The target is 3-hydroxyacyl-ACP dehydratase from unclassified Desulfobacterales, or possibly one domain of it.

Target sequence: MHPLEQRIAAAMRDKPRIEPNGFVSGRFFFHKDFIGFSGHFPGYPILPACVQIASAFFLIRKTTPSGLFPTLLEKAKFILEIHPEDEVRIDCTRLPESGQEAWKAAVYSGKDLAATFHLTFQKAGGDHE

Starting antibody Fv, with VH and VL each numbered sequentially: VH: EVQLVQSGPELKKPGASVKVSCKASGYTFTSYNMNWVRQAPGQGLEWMGWIDTDTGKPTYADDFKGRFVFSLDTSVSTAYLQISSLKAEDTAVYYCEREDYRSNWGQGTLVTVSS VL: DIQVTQSPSSLSASVGDRVTITCITSTDDLTVFNWYQQKPGKVPKLLISGNTYLQPGVPSRFSGSGSGTDFTLTISSLQPEDVATYYCLQFDDTLDTFGQGTKVEIK

Predicted structure:
Amino acid sequence: MHPLEQRIAAAMRDKPRIEPNGFVSGRFFFHKDFIGFSGHFPGYPILPACVQIASAFFLIRKTTPSGLFPTLLEKAKFILEIHPEDEVRIDCTRLPESGQEAWKAAVYSGKDLAATFHLTFQKAGGDHE
Amino acid sequence: EVQLVQSGPELKKPGASVKVSCKASGYTFTSYNMNWVRQAPGQGLEWMGWIDTDTGKPTYADDFKGRFVFSLDTSVSTAYLQISSLKAEDTAVYYCEREDYRSNWGQGTLVTVSS
Amino acid sequence: DIQVTQSPSSLSASVGDRVTITCITSTDDLTVFNWYQQKPGKVPKLLISGNTYLQPGVPSRFSGSGSGTDFTLTISSLQPEDVATYYCLQFDDTLDTFGQGTKVEIK
């Protein structure tokens, strides 16, 4: 198990909302001592982009028990800084017209949109004849 | 200040029903889920389930599927626990709890079921 | 079906002693525990969230640790006001599970 993934799991506040139509949402609280702030940045802690992306993947993975492998990140916009102990919500929506498993993620700090990006995946064990 | 104020103690006979209320204040009610927890006299804590306060959808632990019903009235920021066909073993303190990074508990409601 | 085994069920220690309470879960998939303190006649109080994060106003002698299936609450130097029953709670995506509780007393 990846150490960052365990720390992301520990940062979830509520049960994730999972809907069968390709939606998953989770709420997170990143404590001031969360390892993702270490060195990012001294005196000025900001939630790293890689943590936001990993958190979205963590949520999306809950929708597909057989597993997903990320293949592409695109259309990323990081609009607002997210600081320690901000109330964070990540909403992930499946893109129905994609030929691949593609999702849009929206990251909120309180009510304000802080980031958006797209993740594309390949399904694990999908190598059937 | 976040507060969860529960209805008062109940004394019931077997076969009756009870409805415990949990009124929330100091926050946006639909932004946080509500847990229900039971503690029988002299026993440990038992997680009963939760209700999504935005959608109204309840989820129950296996031992609480059936006679236990969670509901809401969002117009008055109140969650409810209804227990039907009461049995003596339902005698317990029932807590509502808002789960988040700071966790807030109601004061508990004692339900006593005796003949 | 997640099972949580909390140990010991009770303990008695002297003021200043190091106290350790353990919860072991039946699952090793991304496990998250909270720790609660309940004093007699009181509602439970959250001490530690997310395995390791100390709540505001909780004394620094309390700490949480663990990984995999084994998680612990530690009181580094037991104080008289720490007499209480302690519970772990394991979170899952849809359901939570309390440990059985540990009564802590002073000798």
């Amino acid at each position: 198990m990846h150490p960052l993934e365990q720390r992301i799991a520990a940062a979830m506040r509520d049960k994730p909302r999972i809907e069968p139509n390709g939606f998953v949402s989770g709420r997170f609280f990143f404590h001031k001592d969360f390892i993702g702030f270490s060195g990012h940045f001294p005196g000025y802690p900001i939630l790293p982009a890689c943590v936001q992306i990993a958190s979205a993947f963590f949520l999306i993975r809950k929708t597909t028990p057989s597993g997903l492998f990320p293949t592409l990140l695109e259309k990323a916009k990081f609009i607002l800084e997210i600081h320690p102990e901000d109330e964070v919500r990540i909403d992930c929506t499946r893109l129905p017209e994609s030929g691949q498993e593609a999702w849009k993620a929206a990251v909120y700090s309180g009510k304000d949109l802080a980031a958006t990006f797209h993740l594309t995946f390949q399904k694990a064990g999908g190598d059937h004849e | 200040e976040v507060q969860l104020v529960q209805s008062g103690p109940e004394l019931k006979k077997p076969g009756a029903s009870v409805k415990v209320s949990c009124k929330a204040s100091g926050y946006t009610f639909t932004s946080y889920n509500m847990n229900w927890v039971r503690q029988a006299p002299g026993q440990g804590l038992e997680w009963m389930g939760w209700i999504d306060t935005d959608t109204g959808k309840p989820t129950y632990a296996d031992d609480f599927k059936g006679r236990f019903v969670f509901s809401l009235d969002t117009s008055v920021s109140t969650a409810y626990l209804q227990i039907s066909s009461l049995k003596a073993e339902d005698t317990a303190v029932y807590y509502c709890e808002r789960e988040d990074y700071r966790s807030n508990w109601g004061q508990g409601t004692l339900v006593t079921v005796s003949s | 079906d997640i099972q949580v085994t909390q140990s010991p069920s009770s303990l008695s220690a002297s003021v200043g002693d190091r106290v350790t309470i353990t919860c072991i879960t039946s699952t090793d998939d991304l496990t998250v525990f909270n720790w609660y303190q309940q004093k007699p006649g009181k509602v439970p109080k959250l001490l530690i969230s997310g395995n390791t994060y100390l709540q505001p106003g909780v004394p620094s002698r309390f700490s949480g640790s663990g990984s995999g299936t084994d998680f612990t609450l530690t009181i580094s130097s037991l104080q008289p006001e720490d007499v209480a029953t302690y519970y772990c709670l394991q979170f899952d995506d849809t359901l939570d599970t309390f440990g059985q509780g540990t009564k802590v007393e002073i000798k």

All structures and binding outcomes here are computed predictions, not measurements.

How does the VL D96W mutant, altered in CDR-L3, compare in affinity with the template, the best design so far? It is predicted to fall far short. VL D96 forms a salt bridge with K15, in a target loop, whereas the mutant cannot be placed on the target with confidence. Tryptophan removes the negative charge and adds a bulky ring, and either change could upset the fit.

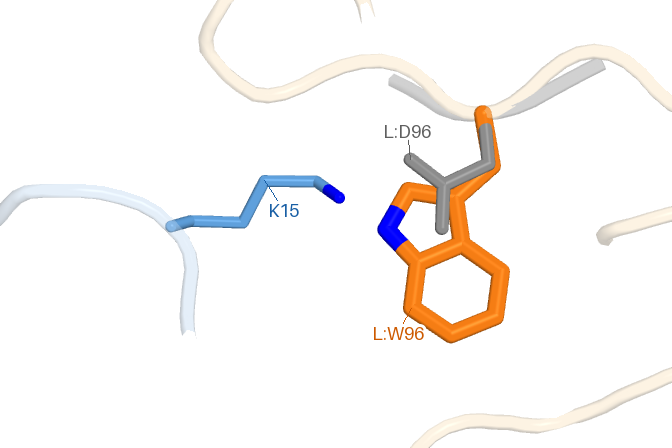
VL D96W laid onto the template's pose near target K15, with the old side chain gray, the new one orange and target residues blue. In every panel, a dashed line is a polar contact in that particular model; some don't hold up in repeat predictions, and the text doesn't count them.

If the VH Y101W mutant, altered in CDR-H3, were built, would it beat the template? Most likely yes, by the prediction, and it becomes the new template. The tyrosine rests against the target's F29, and tryptophan keeps that contact while also reaching R13. Its broader ring plausibly covers more of this loop surface. Elsewhere, VL F91 gains contact with target D14 and K15, so the benefit may be partly indirect.

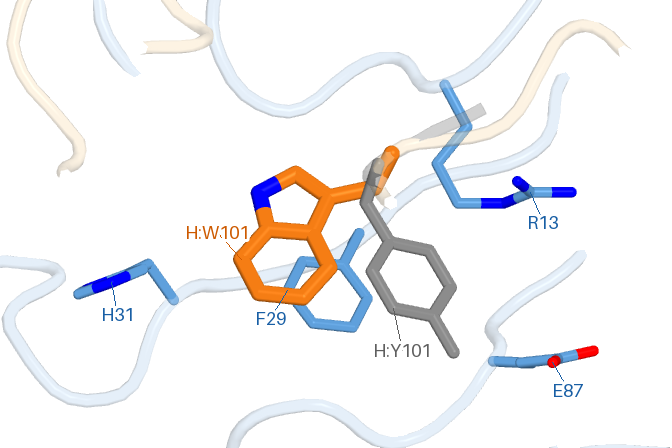
VH Y101W with target R13, F29, H31 and E87.

Does VL D93Q, in CDR-L3, enhance binding? No, it sharply reduces predicted binding. VL D93 lies against target P16 and K62 and forms a salt bridge with that lysine, which sits in a helix. With glutamine, no reliable complex emerges. The longer, neutral side chain can make hydrogen bonds but offers no countercharge, a likely reason for the loss.

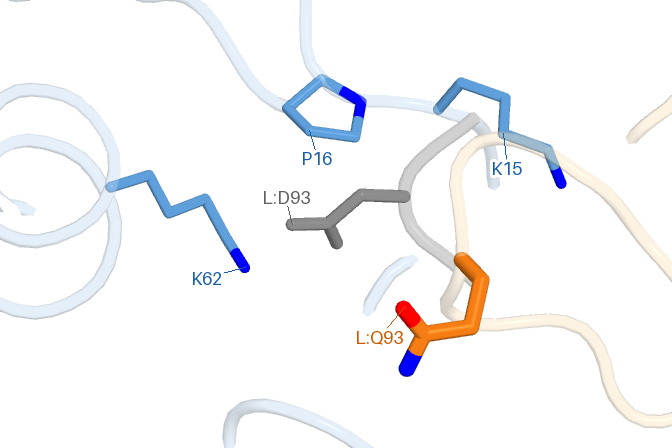
VL D93Q laid onto the template's pose, with target K15, P16 and K62.

What does VL D96E do to affinity? It greatly reduces it in the model. The aspartate's salt bridge to target K15 gives way to an uncertain binding arrangement, even though glutamate carries the same charge. One extra methylene appears to be too much, which suggests that the position of the carboxylate matters and that charge alone is not enough.

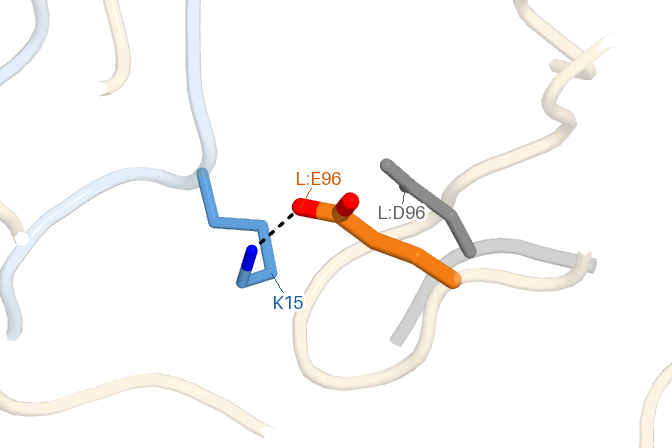
VL D96E with target K15.

Is VL T52E, in CDR-L2, affinity-enhancing, affinity-reducing or neutral? It is predicted to be affinity-enhancing, and it joins the template. The threonine has no consistent contact with the target, while glutamate forms a salt bridge with R7 on the target's N-terminal helix. Added length and negative charge seem to put an idle position to use without sacrificing an existing contact.

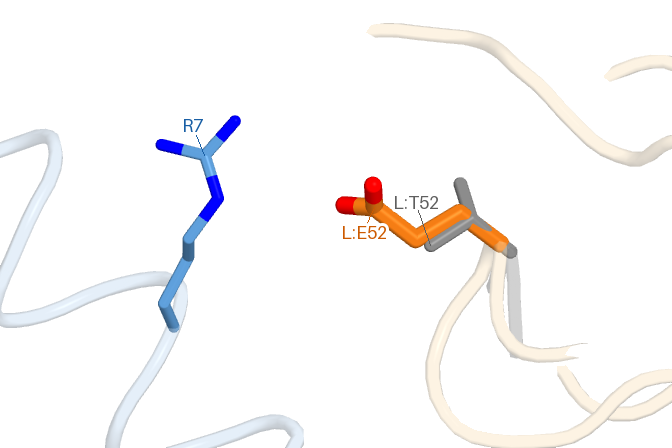
VL T52E with target R7.

True or false: relative to the template, VL V32N in CDR-L1 would favor binding? False; it is expected to disfavor binding strongly. Valine sits against A9 and A10 on that same target helix, and the asparagine mutant finds no dependable docking position. The alanines present methyl groups, which suit a small hydrophobic partner and probably give a polar amide little in return for the water it sheds.

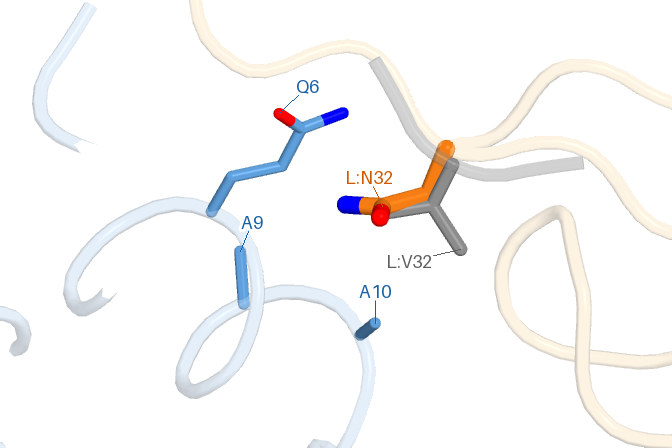
VL V32N with target Q6, A9 and A10.

How does the reversion VH W101Y compare with the template? Its predicted affinity is a close match, and tryptophan stays. In this template the tryptophan touches target A10, A11 and F29, while tyrosine keeps only F29. The contacts do not explain why the larger ring helps earlier yet makes little difference now that VL E52 is present. Its advantage is best treated as dependent on context.

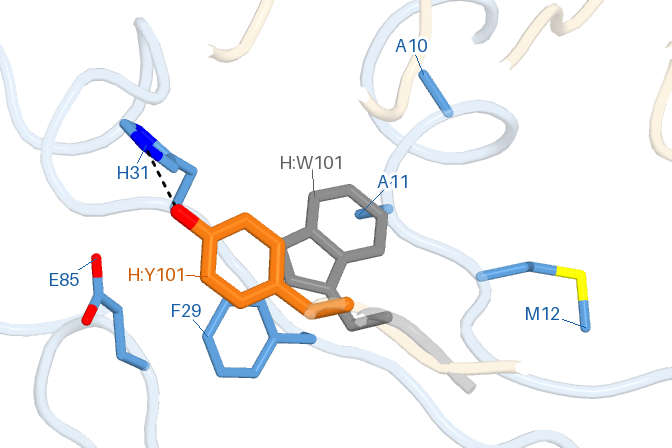
VH W101Y with target A10, A11, M12, F29, H31 and E85.

Would a mutant combining VL V32P in CDR-L1 with VL L54Y in CDR-L2 beat the template? Probably not; it is computed to bind far more weakly. In the template, VL V32 meets target A9 and A10, and VL L54 only grazes target H31. The double mutant has no trustworthy placement. Proline could distort its loop and tyrosine could crowd its surroundings, but their effects cannot be separated here.

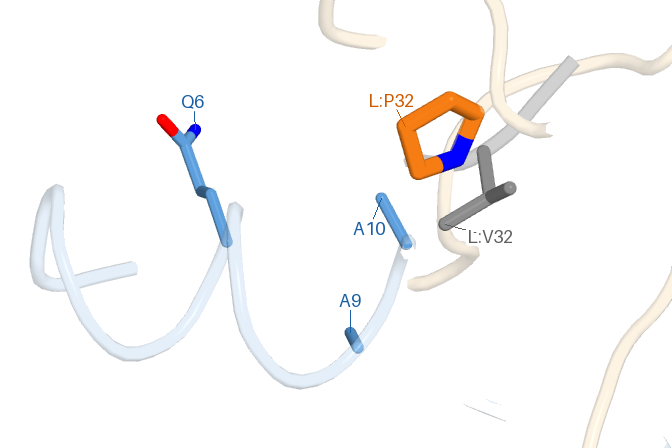
VL V32P with target Q6, A9 and A10.

Do VH S31D in CDR-H1 and VH D100N in CDR-H3 together enhance binding? Yes, they enhance predicted binding, and both enter the template. VH S31 makes a backbone hydrogen bond to R27 on a target strand; aspartate keeps it and adds a salt bridge to the same arginine. VH D100 has a salt bridge with target R13, which the asparagine only brushes. Meanwhile VH W101 gains contact with target H31, and VH E99 loses its salt bridge to target K15. The new pairing with R27 is an appealing explanation, but neither mutation is tested alone, so the credit belongs to the pair.

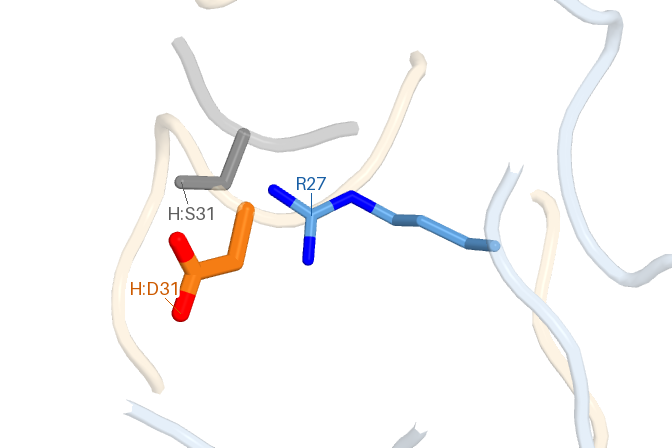
VH S31D with target R27.

What does VL D96Q do to affinity? It lowers the modelled affinity severely. Glutamine cannot reproduce the aspartate's salt bridge with target K15, and the complex is no longer confidently defined. Taken with the tryptophan and glutamate mutants, this suggests that the site needs a side chain that is both short and acidic.

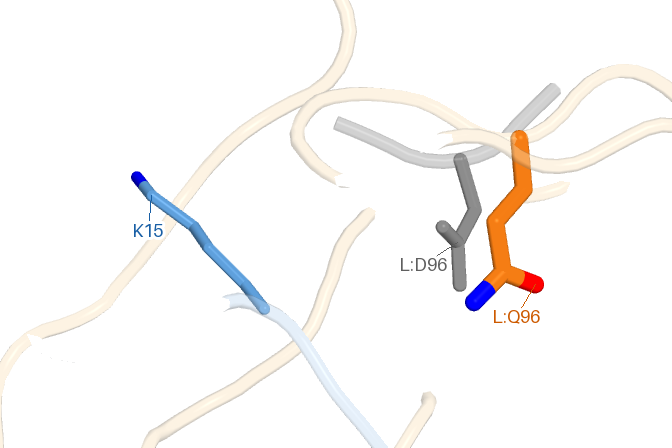
VL D96Q with target K15.

Does VL D93N count as affinity-enhancing, affinity-reducing or neutral? It is strongly affinity-reducing in the prediction. Asparagine still lies against target K62, but a hydrogen bond replaces the salt bridge and the contact with target P16 disappears. A new contact between VL L30 and target F58 does not compensate. Since asparagine is nearly the same shape as aspartate, this result and the glutamine one both point to the negative charge as the key feature.

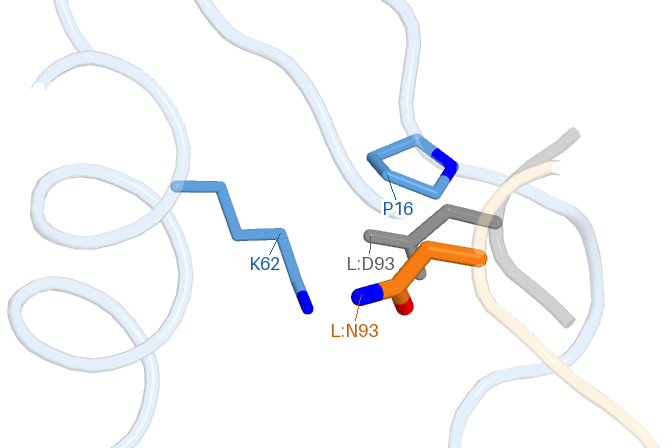
VL D93N with target P16 and K62.

True or false: VL L30K, in CDR-L1, would favor binding? False; predicted binding is far weaker. Leucine rests on target E5 and Q6, whereas lysine lies against M1 and F58 and brings its positive charge close to the target's R61. VH W101 also loses touch with target H31. Although E5 might look like a natural partner for lysine, repulsion from R61 and the loss of leucine's fit probably dominate.

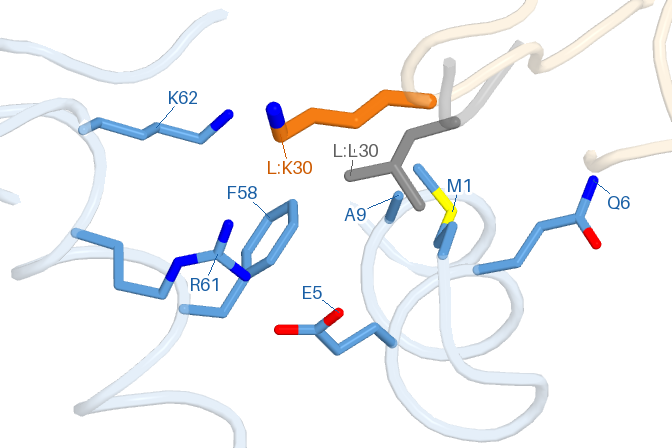
VL L30K with target M1, E5, Q6, A9, F58, R61 and K62.

Where does VH T55A, in CDR-H2, stand against the template? The two are about level in predicted affinity, and threonine is kept. It leans on R17 in a target strand, which the smaller alanine scarcely reaches. That contact seems to contribute little, perhaps because neighboring VH D54 already pairs with the arginine.

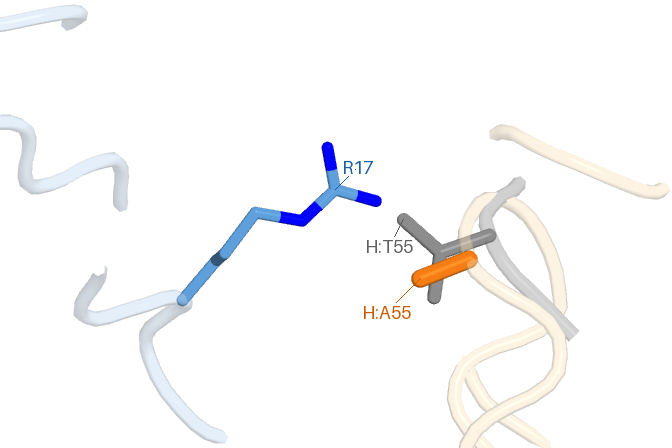
VH T55A with target R17.

If VL L30F and VL D96G were built into one mutant, would it beat the template? Probably not; it is expected to fall far behind. The template's leucine contacts target E5 and Q6 and its aspartate pairs with target K15, but the mutant's position on the target is unresolved. Glycine's lack of an acidic side chain is the likelier cause, given the other mutants at VL 96, though phenylalanine's own effect remains unknown.

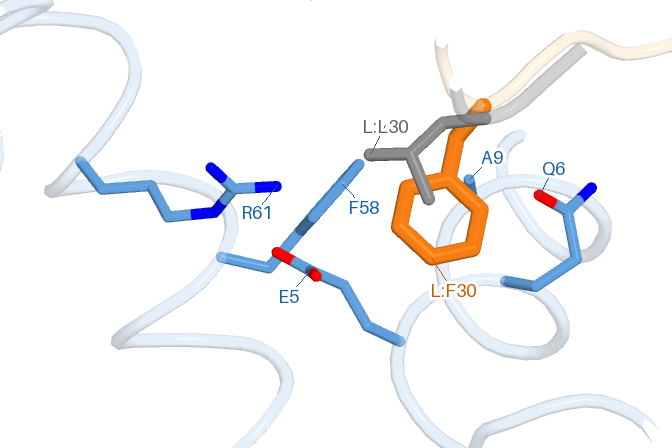
VL L30F laid onto the template's pose, with target E5, Q6, A9, F58 and R61.

Does VH W101Y combined with VL G50Q, in CDR-L2, enhance binding? No, computed binding drops steeply. In the template, VH W101 lies against target R13, F29 and H31, and VL G50 just skims target A10. The mutant yields no convincing bound arrangement. Because the reversion alone is neutral on an earlier template, suspicion falls on glutamine, which may not fit where glycine does. The template has changed since then, however, so the cause is uncertain.

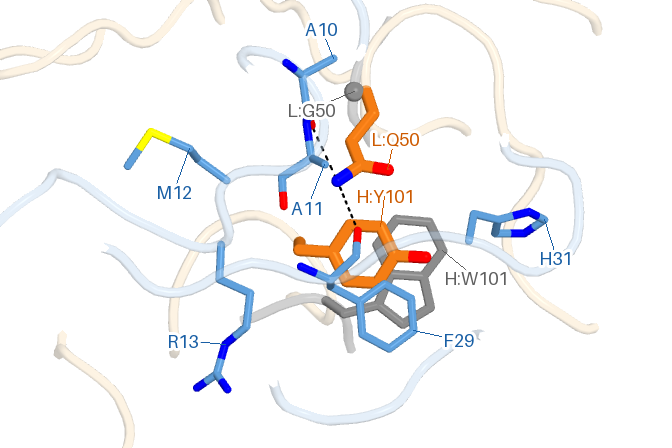
VH W101Y and VL G50Q with target A10, A11, M12, R13, F29 and H31.

Which design is best overall? It is the one carrying VH S31D, D100N and Y101W with VL T52E, which has a confidently modelled interface and is predicted to bind far better than the start.

Final sequence: VH: EVQLVQSGPELKKPGASVKVSCKASGYTFTDYNMNWVRQAPGQGLEWMGWIDTDTGKPTYADDFKGRFVFSLDTSVSTAYLQISSLKAEDTAVYYCERENWRSNWGQGTLVTVSS VL: DIQVTQSPSSLSASVGDRVTITCITSTDDLTVFNWYQQKPGKVPKLLISGNEYLQPGVPSRFSGSGSGTDFTLTISSLQPEDVATYYCLQFDDTLDTFGQGTKVEIK

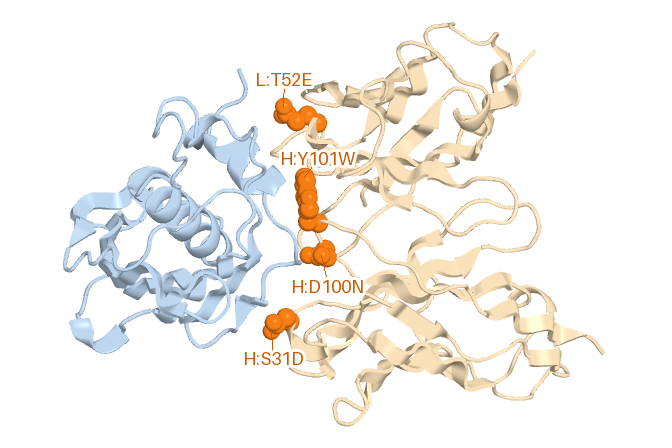
The whole final complex, with the target pale blue, the binder pale orange and side chains that differ from the start as orange spheres.

What does this target want from a binder? The predictions chiefly favor acidic side chains placed precisely against its basic residues: aspartate at VL 96 for K15 and at VL 93 for K62. VH D54 pairs with target R17, though it is never varied, and VH D31 pairs with target R27, favored in combination with VH N100. Glutamate is also favored at VL 52, although its salt bridge to target R7 is not among the final model's contacts.

Along the target's N-terminal helix, the predictions favor hydrophobic side chains, with VL V32 against A9 and A10 and VL L30 against E5 and Q6. VH 101 suits an aromatic ring beside target F29, with tryptophan sometimes ahead of tyrosine, while VH 55 tolerates trimming to alanine. The changes to avoid are neutralizing VL D93, lengthening or neutralizing VL D96, putting a polar amide at VL 32, and placing a positive charge at VL 30 near target R61. Proline at VL 32, tyrosine at VL 54 and glutamine at VL 50 also warrant caution, though each is tested only alongside another mutation.